# A nanobody against a clostridial eL8-family protein

The target was the ribosomal protein eL8/eL30/eS12/Gadd45 domain-containing protein from Clostridia.

Target sequence: MPQPNKLTNAIGFAMKAGKLVSGDFSVEKLARSGKARLLLLDDAASANTKEKYQALSASKNVELIEISSLGNWIGKPGRMVAAVTDLNFTTMIKRANADANSAAGE

Starting nanobody, numbered sequentially along the chain: QVQLVETGGGLVQPGGSLRLSCTASGFTFGESYMNWVRQAPGKGLEWLSSIDDDGTDKLYADSVKGRFTISRDNAKNTLYLQMNSLQPDDTAVYFCAKLVFYGPGPSDVYWGQGTQVTVSS

Structure prediction before any mutation:
Amino acid sequence: MPQPNKLTNAIGFAMKAGKLVSGDFSVEKLARSGKARLLLLDDAASANTKEKYQALSASKNVELIEISSLGNWIGKPGRMVAAVTDLNFTTMIKRANADANSAAGE
Amino acid sequence: QVQLVETGGGLVQPGGSLRLSCTASGFTFGESYMNWVRQAPGKGLEWLSSIDDDGTDKLYADSVKGRFTISRDNAKNTLYLQMNSLQPDDTAVYFCAKLVFYGPGPSDVYWGQGTQVTVSS
Repeated sequence: MPQPNKLTNAIGFAMKAGKLVSGDFSVEKLARSGKARLLLLDDAASANTKEKYQALSASKNVELIEISSLGNWIGKPGRMVAAVTDLNFTTMIKRANADANSAAGE
Repeated sequence: QVQLVETGGGLVQPGGSLRLSCTASGFTFGESYMNWVRQAPGKGLEWLSSIDDDGTDKLYADSVKGRFTISRDNAKNTLYLQMNSLQPDDTAVYFCAKLVFYGPGPSDVYWGQGTQVTVSS
């Protein structure tokens, strides 16, 4: 069994705690209404989906993080987009993502 | 078969301290990310802190950073939360928790029964 890393642990916890919504329709509705605190986008999403959520991120001033295999981490394979609706979980996910990028030394 | 048992809660005055323990069995504790969460009466779940398998990488929610310290003793299969400078808003049931990944995504979350912390004003 692969162990979760810091980022996947935070995302999985947000999902199980009911603080993460997934799926194109639901996430778009939350983003447009101002209720999404953080957008998560699978880096394998179609160009149309990426352009849509990058534009929403910019117009609504909501941070967007691209993640490999997002659907696998939330237990809904094939889901390409999610929104975090809680500020506490948003902060924890952003910190976990920043630490992972620093460790990779890019 | 996974079992998590929280202890160490109680009644404390504002400004006081408590140390919570979580004893784990039924899984390889020393290979697991562990978490502390709490739930105040009538409120949603709040994630407080996490710690990696060897205890070197820790995360804290802003509400507790600087006041709470997560730690672990893998030889004793025990997770700890040192809580200092407690305030009435810290009143809650405190749980230790573990995510399980048996494949794509989190398959389950294991919780203890929780331990009550009450900070009287």

All structures and binding outcomes here were computed, not measured.

## CDR3 and the helix around target F13

The first variant was L99Y+P104L, both in the binder's CDR3 loop. L99 had packed against target N9, G12 and F13, and P104 against target N72. The variant was predicted to bind far less strongly than the starting baseline. It had no reliable pose; tyrosine may have crowded the helix, but losing the stiff proline could also have mattered.

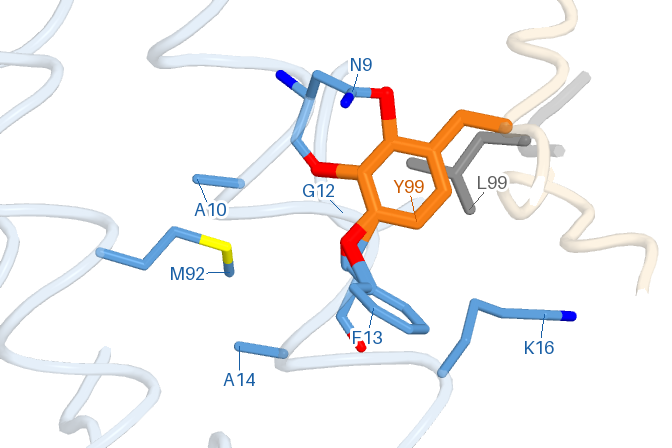
L99Y beside target N9, G12 and F13, with the old side chain gray, the new one orange and target residues blue. Here and below, any dashes link polar atoms that lie close in one sampled model; only those that persist from model to model count as bonds in the text.

S32D+L99K changed a CDR1 serine without steady target contact and the same helix-facing leucine. The prediction classed it as strongly affinity-reducing. No convincing complex emerged, perhaps because lysine's charge would be costly to bury beside target F13.

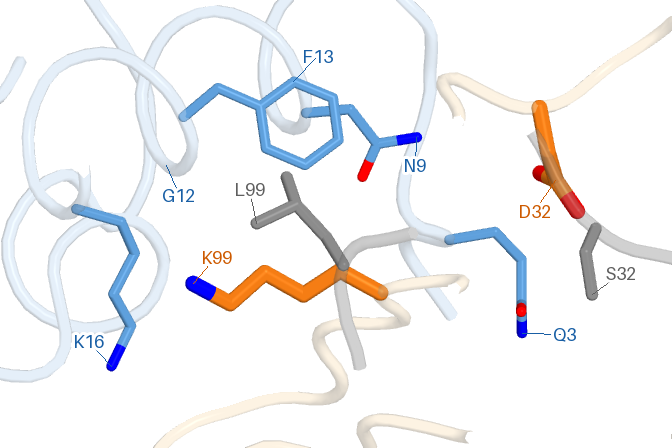
S32D+L99K with target Q3, N9, G12 and F13.

L99A+F101Y shortened that leucine and added a hydroxyl to CDR3's F101, which had rested on target P4 and W73. Modelling suggested much looser binding, so the baseline stood. Without a dependable pose, contacts could not show which substitution was responsible.

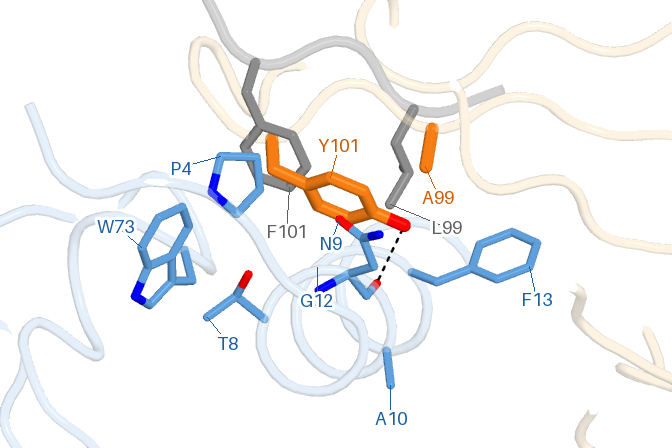
L99A+F101Y with target P4, N9, F13 and W73.

In D52N+S107L, the CDR2 aspartate had lacked a steady partner, and the CDR3 serine had only grazed target K16. The predicted outcome was a gain of affinity, and this became the baseline. L107 packed against target G12, M15, K16 and I74 and made a backbone hydrogen bond to that lysine, while N52 found no steady contact. The added nonpolar packing plausibly outweighed the loss of binder G105's hydrogen bond with target N72 and binder P106's contacts with target G12 and K16.

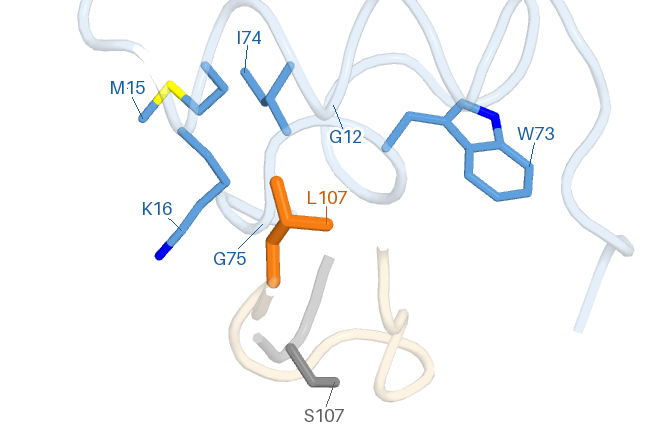
S107L with target G12, M15, K16 and I74.

S50G+L99Y removed a CDR2 side chain that had brushed target N9 and M92, and again put tyrosine where leucine met target N9, G12 and F13. The variant was expected to bind far less strongly than the baseline. Its placement was uncertain, though a second loss involving Y99 was consistent with limited room there.

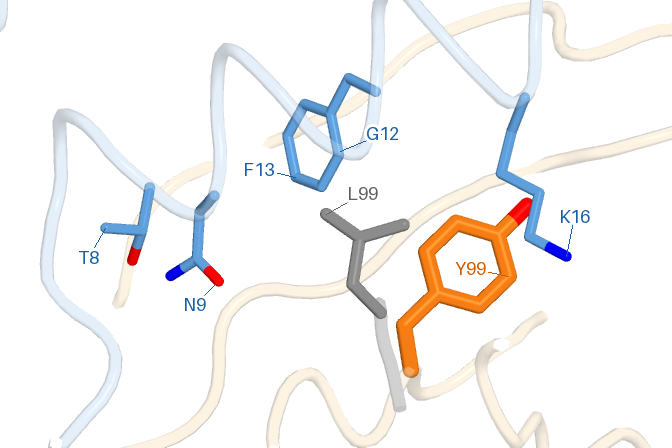
L99Y with target T8, N9, G12 and F13.

F101D+L107V altered two CDR3 contacts: F101 on target P4 and W73, and L107 on target G12, M15, K16 and I74. It was computed to be strongly affinity-reducing and gave no trustworthy pose. Exchanging an aromatic ring for a charge while shortening the leucine probably removed too much hydrophobic surface.

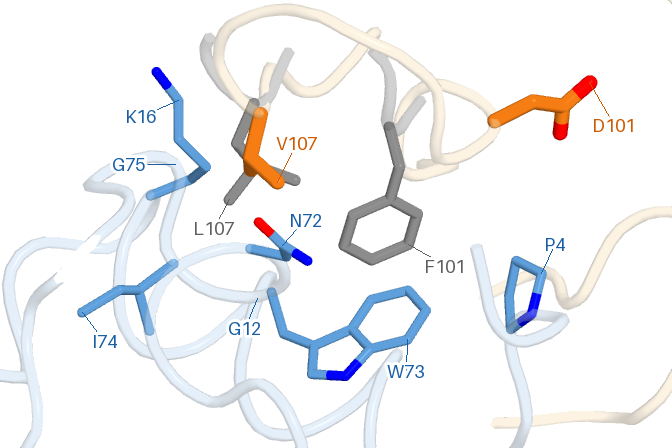
F101D+L107V with target P4, K16, W73 and I74.

## The CDR2 edge and the CDR3 loop

L59N+Y102R replaced a CDR2 leucine lying against target K6, R95 and A96, and a CDR3 tyrosine that had just reached target M1. The modelled complex suggested looser binding, and the baseline was kept. N59 retained only target K6 and R102 had no steady partner, although binder F101 gained target M1. Lost packing at position 59 was a likely cost.

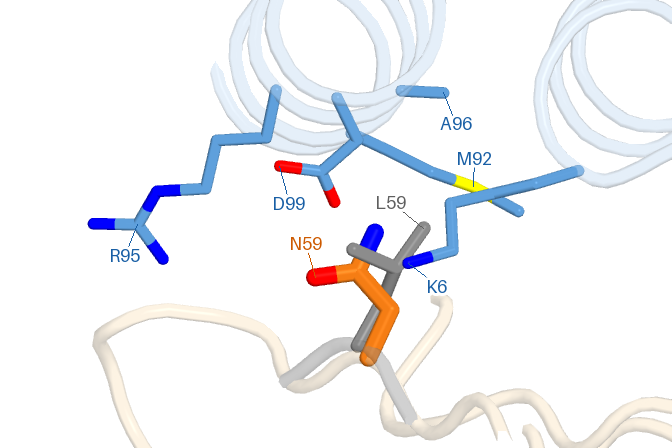
L59N with target K6, R95 and A96.

L99A+P106S trimmed the leucine on target N9, G12 and F13 and replaced a CDR3 proline that no longer had steady contact. The prediction was a gain of affinity, and both substitutions were carried forward. A99 only grazed target N9, and S106 target G75. Binder F101 gained target N9, binder P104 traded target P77 for M1, and binder N35 lost its hydrogen bond to target N9.

These contacts did not clearly explain the gain; the loop may have settled differently. L99A had earlier accompanied a large loss, so its partner substitution or the changed baseline probably mattered.

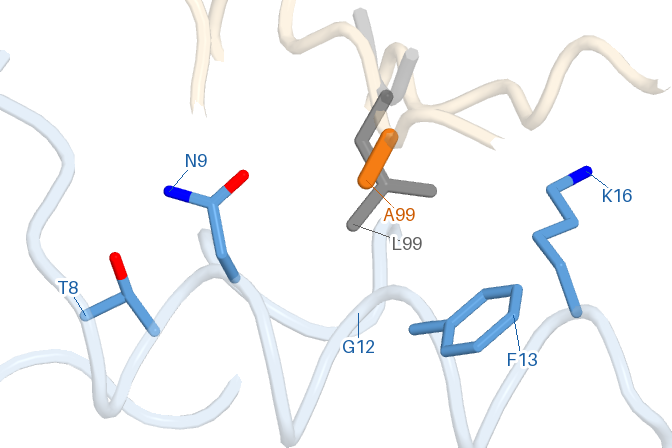
L99A with target N9, G12 and F13.

P104R+L107I changed the proline on target M1 and the leucine on target G12, M15, K16 and I74. This variant was predicted to bind much less strongly. R104 only skimmed target M1 and N72, while I107 lost target M15, I74 and the backbone hydrogen bond. Isoleucine branches closer to the backbone than leucine, so shape may have mattered as much as hydrophobicity.

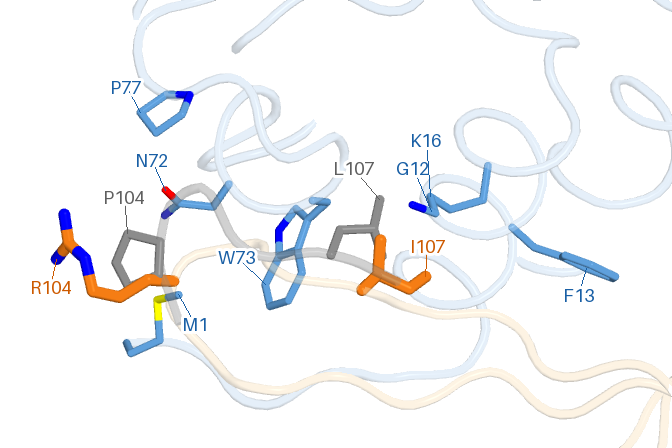
P104R+L107I with target M1, G12, K16 and N72.

## The surfaces facing target F13 and R95

N35D+G103S changed a CDR1 asparagine packed against target F13 and a CDR3 glycine in faint contact with target M1. The computed classification was strongly affinity-reducing. No pose was reliable, but a charge beside the aromatic ring or reduced loop flexibility could have been responsible.

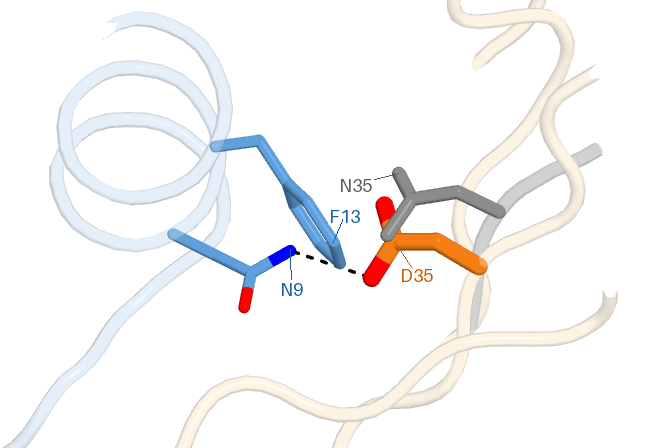
N35D with target N9 and F13.

L59F+A99T enlarged both the leucine on target K6, R95 and A96 and the alanine near target N9. Modelling suggested far looser binding, without a credible complex. Either the rigid ring or the branched threonine might have fitted poorly.

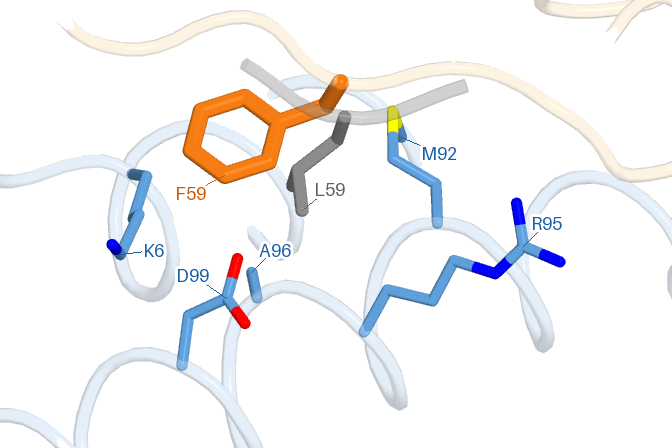
L59F with target K6, R95 and A96.

L59N+A97I changed the same leucine and the CDR3 alanine resting on target F13. The predicted outcome was a large loss of affinity, leaving the baseline unchanged. N59 exchanged its packing for a hydrogen bond to target D99. I97 still met target F13, but binder N35 and W111 lost that ring and binder L107 lost target M15, suggesting that the extra bulk displaced its neighbours.

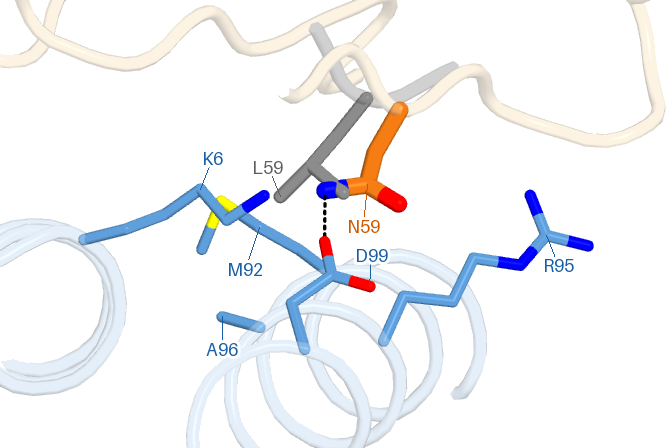
L59N with target K6, R95, A96 and D99.

## The target W73 patch and the flanking loops

F101D+L107V was tried again on the current baseline, where F101 touched target P4, T8, N9 and W73, and L107 still covered target G12, M15, K16 and I74. The variant was again expected to bind far less strongly. It could not be placed confidently, and lost hydrophobic packing remained the likely explanation.

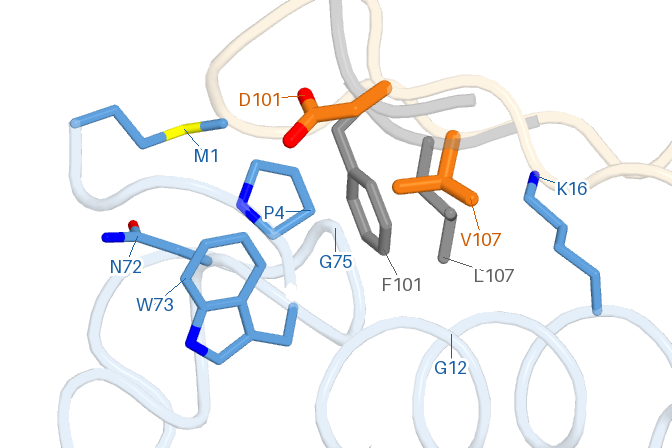
F101D+L107V laid onto the earlier design's pose, with target P4, G12, K16 and W73.

F101W+D108F changed that same phenylalanine and a CDR3 aspartate that had brushed target K16. The prediction classed it as affinity-enhancing, and it became the baseline. W101 kept the old packing, added target M1 and hydrogen-bonded to the backbone of target W73, whereas F108 still only brushed target K16. Tryptophan's larger ring and NH donor offered a plausible explanation, although neither substitution was tested alone.

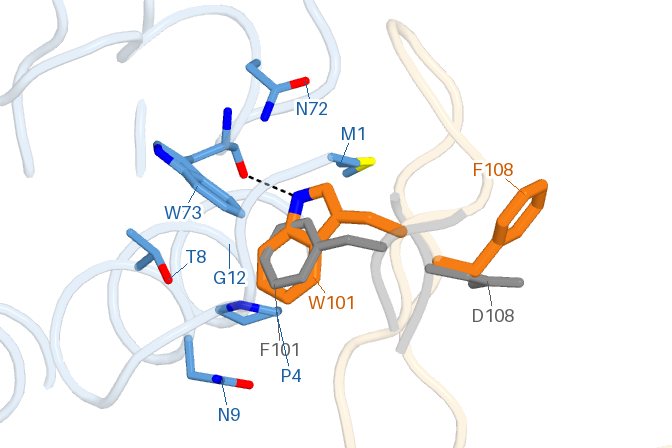
F101W+D108F with target M1, P4, T8, N9 and W73.

S50Y+L59D changed two CDR2 residues: the serine had lightly touched target M92, and the leucine had packed against target R95 and A96. The modelled complex suggested looser binding. Y50 reached target K6, but D59 lost the leucine's packing and sat near target D99, where like charges probably repelled.

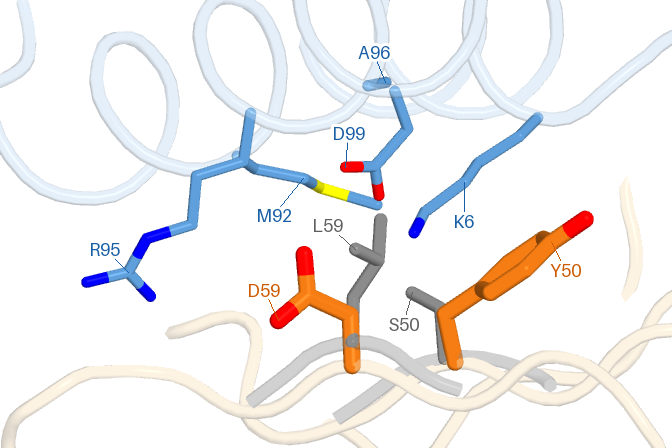
S50Y+L59D with target K6, M92, R95 and D99.

A99Y+P104I replaced two CDR3 residues with only glancing contacts, A99 with target N9 and P104 with target N72 and P77. A large loss of affinity was predicted, and the baseline stayed. As with the other Y99 variants, no dependable pose emerged, again suggesting crowding.

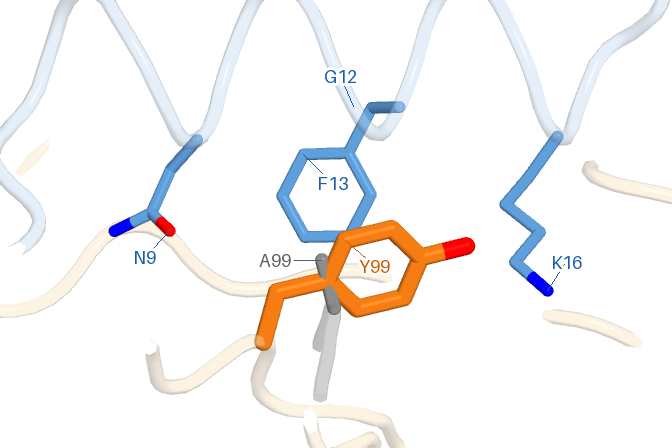
A99Y with target N9, G12, F13 and K16.

## The whole interface

The best design was D52N+L99A+F101W+P106S+S107L+D108F. It was predicted to bind far more strongly than the start, with moderate confidence in its modelled interface.

Final sequence: QVQLVETGGGLVQPGGSLRLSCTASGFTFGESYMNWVRQAPGKGLEWLSSINDDGTDKLYADSVKGRFTISRDNAKNTLYLQMNSLQPDDTAVYFCAKAVWYGPGSLFVYWGQGTQVTVSS

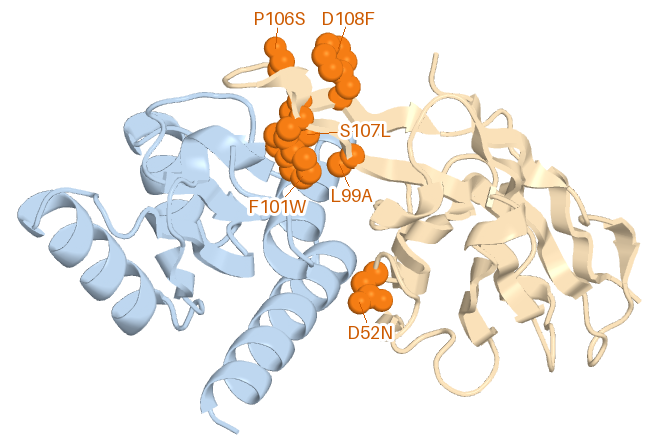
The final complex, with the target pale blue, the binder pale orange and side chains that differ from the start as orange spheres.

The predictions favored two hydrophobic CDR3 anchors: tryptophan at 101, packing and hydrogen-bonding at target W73, and leucine at 107, reaching target M15 and I74. Around target F13 they favored an uncharged surface formed by binder N35, V37, A97, V109 and W111, with a small alanine nearby at 99 in the final loop.

Elsewhere, they favored keeping leucine at 59 against target R95 and A96. Binder W47 on target F89 and M92, and salt bridges from binder D57 and D62 to target K6 and R95 respectively, also carried the interface, though these were never varied.

The predictions disfavored variants with aspartate at binder positions 35, 59 or 101, tyrosine or lysine at 99, or beta-branched side chains at 97, 99 or 107. Because substitutions always came in pairs, each of these preferences remained an inference.